# A nanobody against a helical face of a DUF7793 protein

A phenylalanine stood out on one helix of the target, a DUF7793 domain-containing protein from Myxococcota, of which the sequence used may represent a single domain. Its ring lay beside small alanines, on a surface bordered by charged side chains, a serine-bearing loop and the amino terminus.

Target sequence: MDEASTVTCTFRRDAQGVVHAVMRAGCEMTLADAKENVAMIFALGSSQRSRVLVDMRGVRSQTRDARQYFAGAEAEKATLAVALLIGSPVSRVLANFFLRLSPQRIPTALFTDEEAAIVWLVEQQA

Starting nanobody: QVQLVETGGGLVQPGGSLRLSCTASGFTGRIEDATWYRQAPGKQRELVAVIIGESGYTNYTDSVRGRFTISRDNTKNMVYLQMNSLKPEDTAVYYCNVNLNDSWGQGTQVTVSS

Here is the predicted structure of the unmutated complex.
């Protein structure tokens, strides 16, 4: 299984092992959505931590507890490094919120260019 | 410590059925997410099926879609994989996982041959 979806995201795992999580256009994420998305990333990573590209360009909103969950200890179980792909003012605000809260152990960076994000992710070490 | 015990494997003819069970213990709360993986000799472990969240969203790898069904029973802390129309290519050791657990059980062997 290299492709999957939840209510708010579509997912694929590419040949380099990067998990791509693409937020659906206009999605409004709650805590329940955040939990489902982290669980899907973990499953696609074979119950291990993955390099994750989060394409946030489609997001409309995230609740405060969803934002905190993504930056929290449970989400950390699924991630080695996170690249946030942004394009809209909303996505930029939410990505910067995540950056401020993310654990120092998890390399996290913002990108507007998908290829640059993937290159950066592949270079990150566990 | 989460403990995972897979059962229900065996030898079956092509076209047959098996129901795998996964007993999960040593955690608090409910089974929110469950997965089945399989590993054939000389191959990497591959994701077979998921059931995710309160919604119970399910998905399957293409080779088993329409033949396998994942389910869970939180009253028993059990996860199931119903496998129908089995093929020789389904031969593997099958492993379950629940929630965000990062350890593995011993798995259960499924062998599909004449």
């Amino acid at each position: 299984m290299d492709e999957a979806s939840t209510v708010t995201c579509t997912f694929r795992r590419d040949a380099q092992g990067v998990v791509h999580a693409v937020m659906r256009a206009g999605c409004e994420m709650t805590l329940a959505d955040a939990k489902e998305n982290v669980a899907m990333i973990f499953a696609l990573g074979s119950s291990q931590r993955s390099r994750v590209l989060v394409d946030m360009r489609g997001v409309r909103s995230q609740t405060r507890d969803a934002r905190q969950y993504f930056a929290g200890a449970e989400a950390e179980k699924a991630t080695l490094a996170v690249a946030l792909l942004i394009g809209s003012p909303v996505s930029r605000v939410l990505a910067n919120f995540f950056l401020r809260l993310s654990p120092q152990r998890i390399p996290t960076a913002l990108f507007t260019d998908e290829e640059a994000a993937i290159v950066w992710l592949v270079e990150q070490q566990a | 410590q989460v403990q995972l015990v897979e059962t229900g494997g065996g030898l079956v003819q092509p076209g047959g059925s098996l129901r795998l069970s996964c007993t999960a213990s040593g955690f608090t709360g409910r089974i929110e997410d469950a997965t089945w993986y399989r590993q054939a000799p000389g191959k990497q472990r591959e994701l077979v099926a998921v059931i995710i969240g309160e919604s119970g969203y399910t998905n399957y790898t293409d080779s088993v879609r329409g033949r396998f069904t994942i389910s869970r029973d939180n009253t028993k802390n059990m996860v199931y994989l119903q496998m129908n129309s089995l093929k020789p290519e389904d031969t593997a050791v099958y492993y379950c996982n629940v929630n965000l657990n990062d350890s593995w059980g011993q798995g259960t062997q499924v062998t599909v041959s004449s």

All structures and outcomes were computed, with effects judged by scoring predicted interfaces and nothing measured in the laboratory. Residues were numbered sequentially along each chain, without an antibody numbering scheme.

In the starting model, that phenylalanine, target Phe42, met Leu100 of the binder's third complementarity-determining region (CDR3). CDR1 lay against target Ala39, while CDR2 reached from the same helix to the amino terminus. From the binder's framework, Tyr37 hydrogen-bonded to target Ala43 and Ser47, Leu47 rested on target Met1, Ala43 and Leu44, and Trp104 covered target Ser46 and Ser47. This design was the initial running best, and each round was built on the running best and compared with it.

## CDR3 and CDR1 along the central helix

In round 1, Leu100Tyr ranked far below the running best. The binder's leucine had lain against target Phe42, Glu74 and Lys77, whereas the tyrosine variant could not be placed on the target with confidence. Leucine is suited to an aromatic ring and the aliphatic stems of charged side chains, and a longer, more rigid residue may have fitted poorly among the binder's starting neighbours.

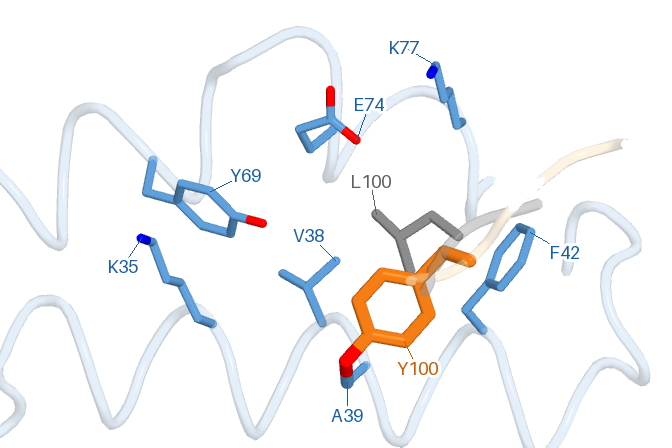
Leu100Tyr is shown near target Phe42, Glu74 and Lys77, with the old side chain in gray, the new one in orange and target residues in blue. The close-ups each come from a single predicted structure, whose polar contacts are dashed; the discussion ignores those that don't recur across predictions.

Round 2 introduced Glu32Phe in CDR1, which was predicted to be strongly deleterious. The glutamate had only grazed target Lys35, and no reliable complex emerged after its replacement. Opposite charges attract without close packing, so the loss of an acid near this lysine was one possible cause.

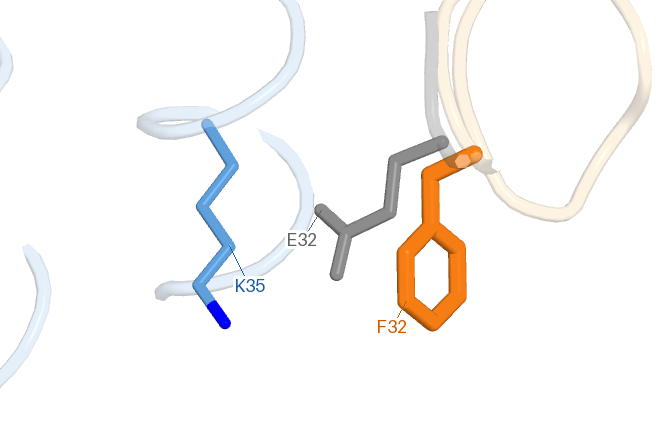
Glu32Phe is shown beside target Lys35.

Asp33Tyr, in round 3, was also far inferior by the score. The binder's aspartate had rested on target Ala39, and the tyrosine kept that contact while extending to Lys35. The contacts did not explain the decline, but they showed that touching more of the target did not guarantee a higher rank.

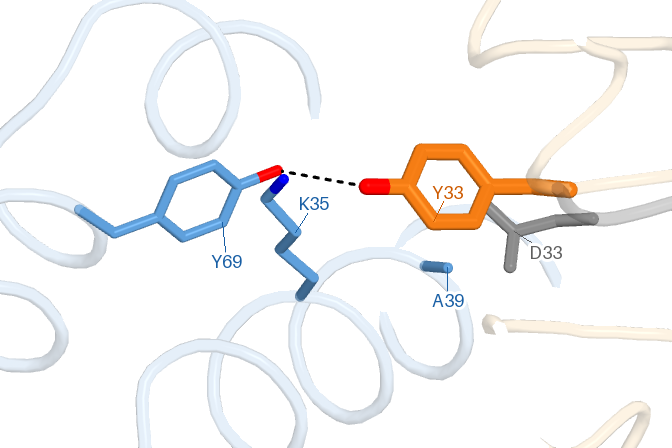
Asp33Tyr is shown with target Lys35, Ala39 and Tyr69.

## CDR2 between the helix and the amino terminus

Round 4 combined Val50Trp + Ile52Tyr + Asn59Leu and scored far below the running best. Binder Val50 had lightly touched target Met40 and Ala43, Ile52 had sat against Glu36 and Ala39, and Asn59 had met Met1. The variant had no dependable placement. The large rings may have crowded the helix, although their effects could not be separated from the change at position 59.

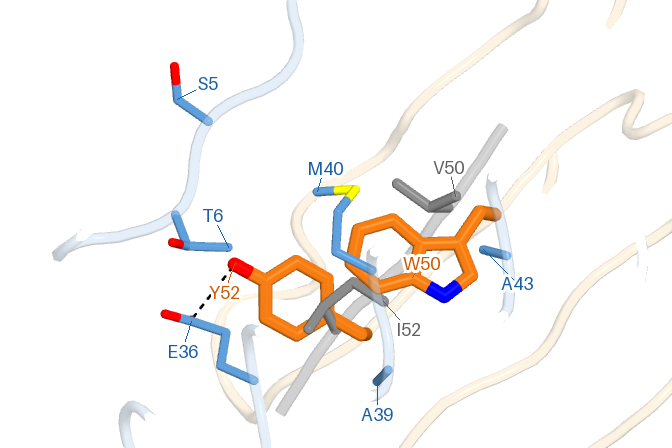
Ile52Tyr and Val50Trp are shown with target Glu36, Ala39, Met40 and Ala43.

In round 5, Gly53Lys ranked much lower. The binder's glycine had been in marginal contact with target Glu36, and although lysine could in principle pair with that acid, the model found no convincing complex. The loop perhaps depended on the small size or backbone freedom of glycine.

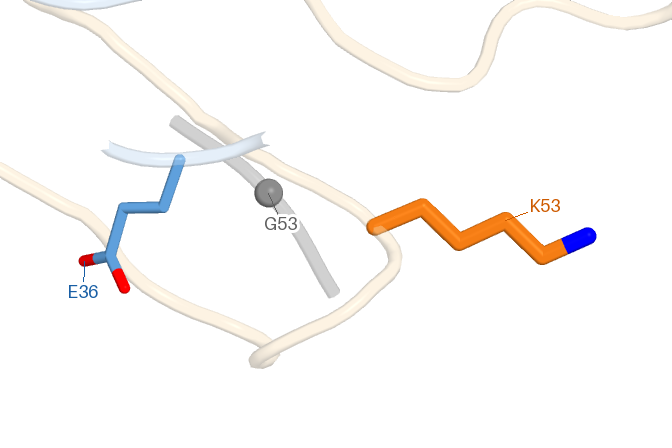
Gly53Lys is shown next to target Glu36.

Round 6 tested Asn59Met, a substitution predicted to be highly deleterious. Where the asparagine had packed against target Met1, the methionine also reached Ala4 and Met40. Elsewhere, however, binder Leu47 lost contact with target Leu44, and binder Thr61 lost its hydrogen bond to the Met1 backbone. The added hydrophobic packing may thus have come at the expense of the framework's fit.

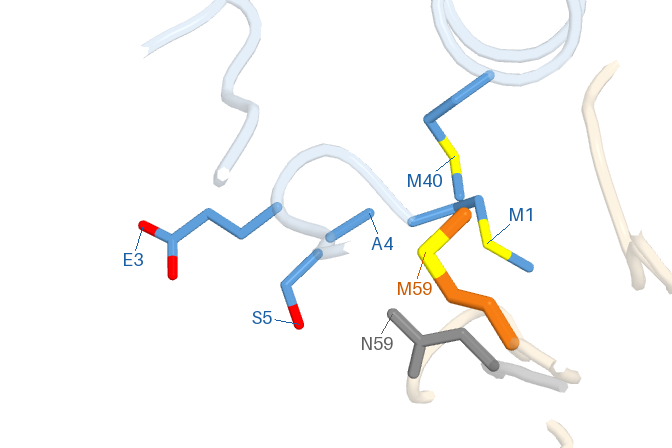
Asn59Met is shown among target Met1, Ala4, Ser5 and Met40.

Tyr57Trp scored far below the running best in round 7. The binder's tyrosine had leaned on target Ser5 and hydrogen-bonded to both its backbone and its side chain. Tryptophan spread over Ser5, Thr6 and Met40 but made neither bond, suggesting that broader packing was a poor exchange for polar attachment to this segment.

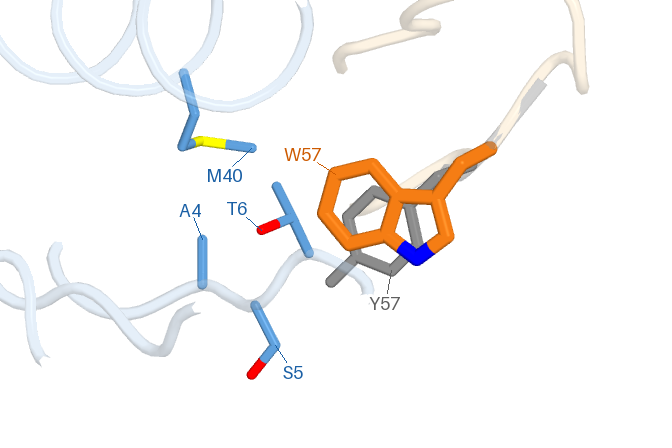
Tyr57Trp is shown with target Ser5, Thr6 and Met40.

With Val50Tyr, round 8 gave a greatly inferior design by the score. The valine's glancing contacts with target Met40 and Ala43 gave way to firmer packing on Met40. Meanwhile, binder Leu47 lost target Leu44, and binder Leu100 gained Ala39 but lost Lys77. These distant changes suggested that a bulky ring at position 50 altered how the whole binder sat.

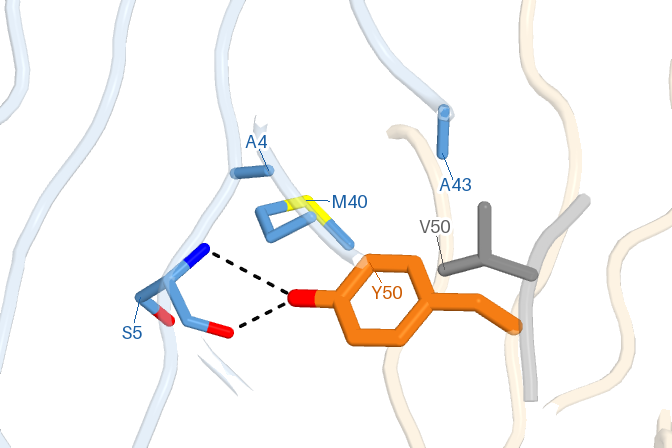
Val50Tyr is shown near target Ala4, Ser5, Met40 and Ala43.

Round 9 examined Asn59Leu alone, and it ranked far lower. The asparagine had touched target Met1, but with leucine the binder's position became uncertain. Because the two residues are similar in size, this result and that of methionine pointed to a role for the polar amide. It also showed that one substitution from round 4 was sufficient for a large decline.

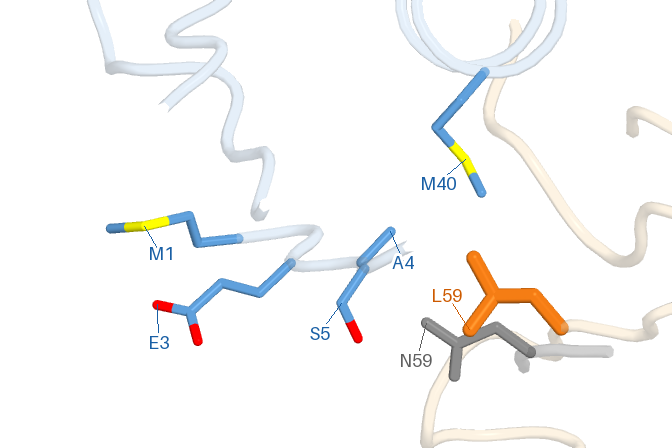
Asn59Leu is shown with target Met1, Ala4, Ser5 and Met40.

## The helix from Glu36 to Ala43 and its flanks

In round 10, Thr35Ile + Ile52Arg + Ser55Ala was predicted to be strongly deleterious. Binder Thr35 and Ser55 had only brushed target Ala43 and Glu36, respectively, while Ile52 had packed against Glu36 and Ala39. No trustworthy arrangement was obtained, despite the positive charge introduced near Glu36, and no single substitution could be blamed.

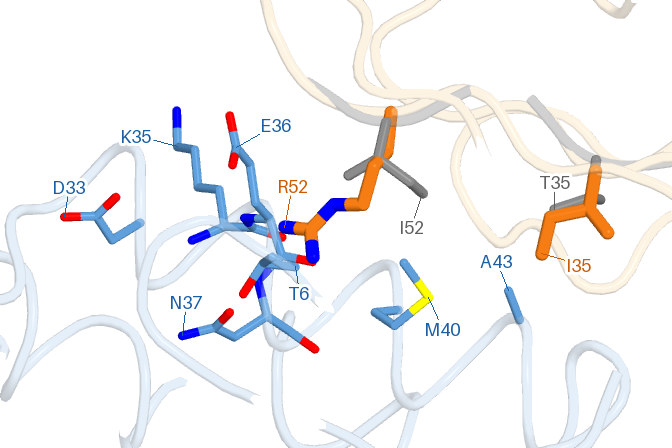
Ile52Arg and Thr35Ile are shown near target Glu36, Met40 and Ala43, with the variant laid onto the earlier design's pose.

Ile52Phe + Gly53Asn + Leu100Phe followed in round 11 and scored far below the running best. The first two binder positions had faced target Glu36, and the third had faced Phe42, Glu74 and Lys77. The new complex was too uncertain for its contacts to be read. Every substitution added volume, which made crowding a plausible but unproven explanation.

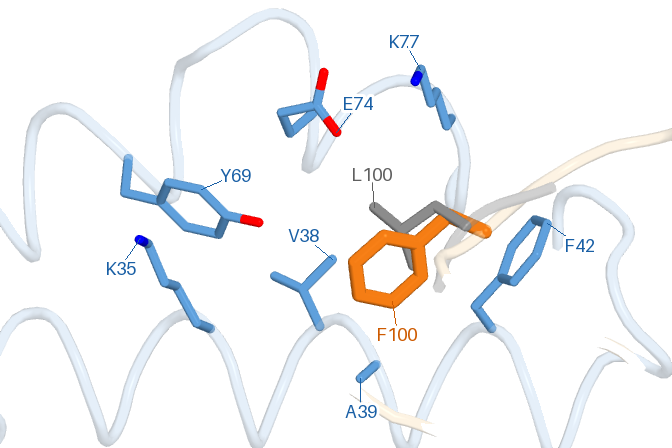
Leu100Phe is shown with target Phe42, Glu74 and Lys77, after superposition of the variant on the earlier pose.

Round 12, Val50Phe + Asn59Leu + Leu100Ser, was far inferior by the score. The original residues had met the target around Met40, Met1 and Phe42, respectively, and the variant lacked a credible binding mode. Serine offered little nonpolar surface to Phe42, but Asn59Leu had already been damaging alone, so the other contributions remained unknown.

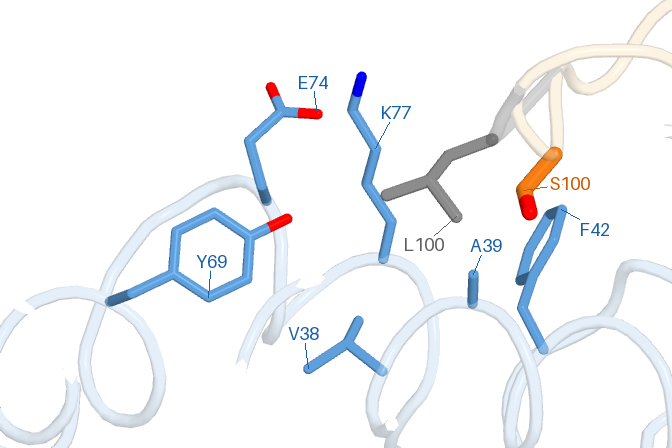
Leu100Ser is shown near target Phe42, Glu74 and Lys77, with the variant overlaid on the earlier pose.

In round 13, Gly53Lys + Ser55Lys + Tyr57Ala likewise ranked much lower. It placed lysines at binder positions that had skimmed target Glu36 and removed the side chain that had hydrogen-bonded to target Ser5. The binder could not be positioned reliably, an outcome that Gly53Lys had already produced by itself.

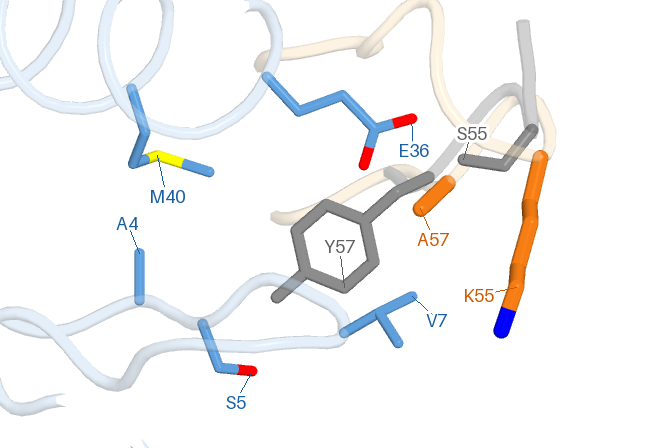
Tyr57Ala and Ser55Lys are shown with target Ser5, Val7 and Glu36, the variant being superposed on the earlier pose.

Asp33Pro, in round 14, was predicted to be severely deleterious. Proline retained the aspartate's contact with target Ala39, but the binder shifted on the target. Proline restricts the backbone and lacks an amide hydrogen, either of which might have disturbed CDR1. The starting design remained the running best.

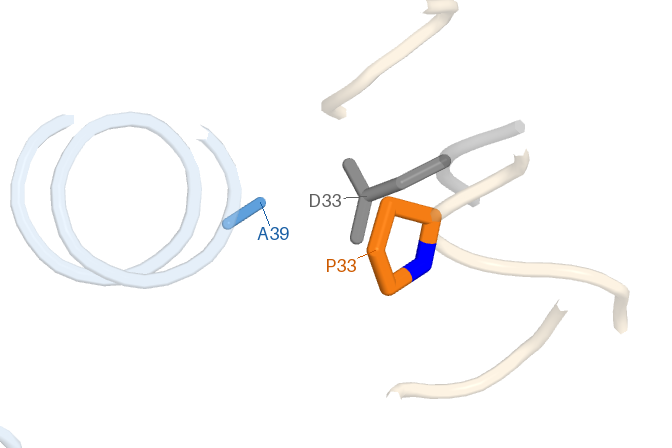
Asp33Pro is shown against target Ala39.

## The amino-terminal segment at Ser5 and Thr6

Round 15 introduced Tyr57Arg, which ranked higher and was carried forward. The arginine gave up the tyrosine's bond to the backbone of target Ser5, but kept a hydrogen bond to its side chain and packed along Ser5 and Thr6. Binder Asn59 now bonded to the Ser5 backbone and touched Ala4, while binder Val50 settled against target Met40.

Unlike the tryptophan variant, this design preserved polar attachment to Ser5, now shared between neighbouring residues. The closer fit of CDR2 may have outweighed the approach of the new arginine to the like charge of target Arg24.

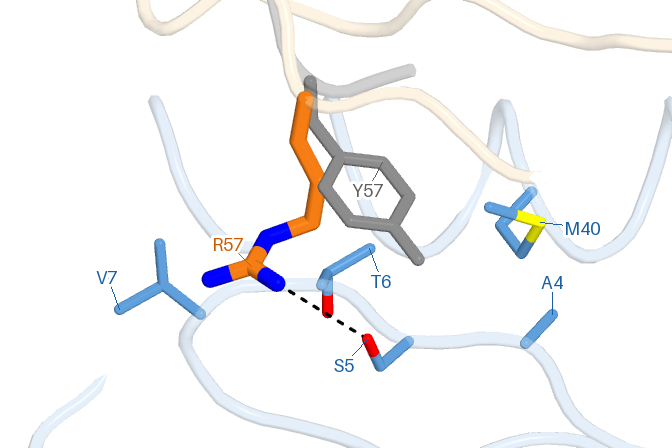
Tyr57Arg is shown with target Ala4, Ser5, Thr6 and Met40.

## The surface around Phe42

In round 16, Asp33Phe + Leu100Tyr + Asp102Thr scored above the Arg57 design and became the running best. Binder Phe33 kept the contact with target Ala39 and added Phe42. Thr102 also packed against Phe42, whereas the aspartate had scarcely reached Phe42 or Ser47. Tyr100 retained the leucine's contacts, by then target Ala39, Phe42, Glu74 and Lys77, and added Val38 and a hydrogen bond to the Ala39 backbone. Elsewhere, binder Arg57 lost both its bond to Ser5 and its proximity to Arg24.

Replacing the acids with less polar residues plausibly gave Phe42 a more suitable enclosure, although no substitution could be credited alone. Leu100Tyr had ranked far lower in round 1, so its effect apparently depended on the accompanying substitutions or on Arg57. Tyrosine at position 33 had also fared badly, and either its hydroxyl or its different surroundings could have distinguished it from phenylalanine.

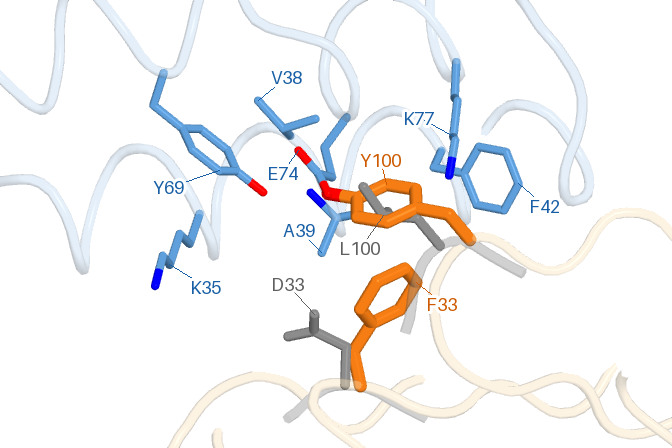
Leu100Tyr and Asp33Phe are shown with target Val38, Ala39, Phe42, Glu74 and Lys77.

Tyr100Val, in round 17, ranked below the running best and was not retained. Valine still touched target Phe42 and Lys77, but lost Val38, Ala39 and Glu74, along with the backbone hydrogen bond. In this background, the reach and hydroxyl of tyrosine appeared to supply something that a short hydrophobic side chain could not.

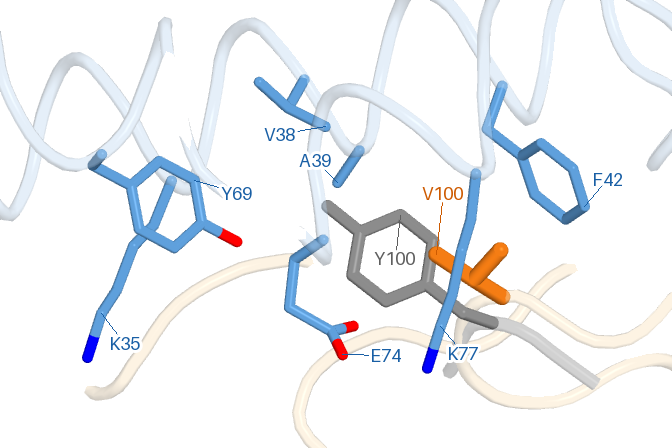
Tyr100Val is shown near target Val38, Ala39, Phe42, Glu74 and Lys77.

## The interface as a whole

The best design overall came from round 16 and carried Asp33Phe + Tyr57Arg + Leu100Tyr + Asp102Thr. It ranked far above the starting nanobody, and its interface was predicted with confidence.

Final nanobody: QVQLVETGGGLVQPGGSLRLSCTASGFTGRIEFATWYRQAPGKQRELVAVIIGESGRTNYTDSVRGRFTISRDNTKNMVYLQMNSLKPEDTAVYYCNVNYNTSWGQGTQVTVSS

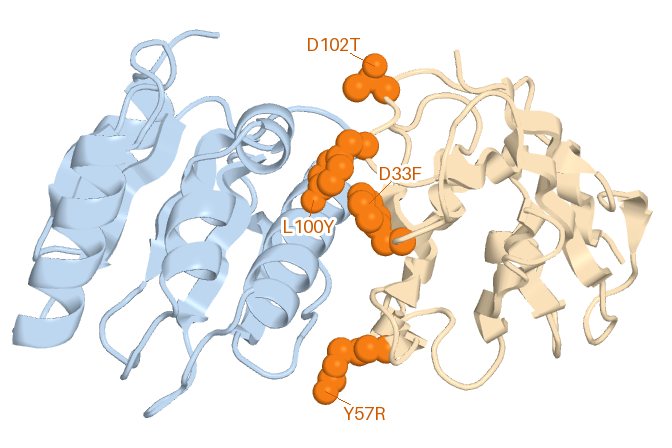
The final complex is shown with the target in pale blue, the binder in pale orange and the side chains that differ from the start as orange spheres.

Taken together, the predictions favored a binder that surrounded target Phe42 and Ala39 with uncharged side chains, introduced as a set: phenylalanine at position 33, a hydrogen-bonding tyrosine at 100 and a small threonine at 102. At the target's amino terminus, they favored polar residues, with a long arginine at binder position 57 lying along Thr6 and asparagine at 59 bonding to the Ser5 backbone. Compact binder residues, Thr35, Val50 and Ile52, lined the helix between these patches. Framework Tyr37, Leu47 and Trp104 covered the target from Ala43 to Ser47, although they were never varied.

The predictions disfavored aromatic bulk at binder positions 32 and 50, tryptophan at 57, hydrophobic replacements for Asn59, lysine in place of Gly53, and proline or a lone tyrosine substitution at 33. At position 100, they favored tyrosine only in the company of the other retained substitutions, and there preferred it to the shorter valine.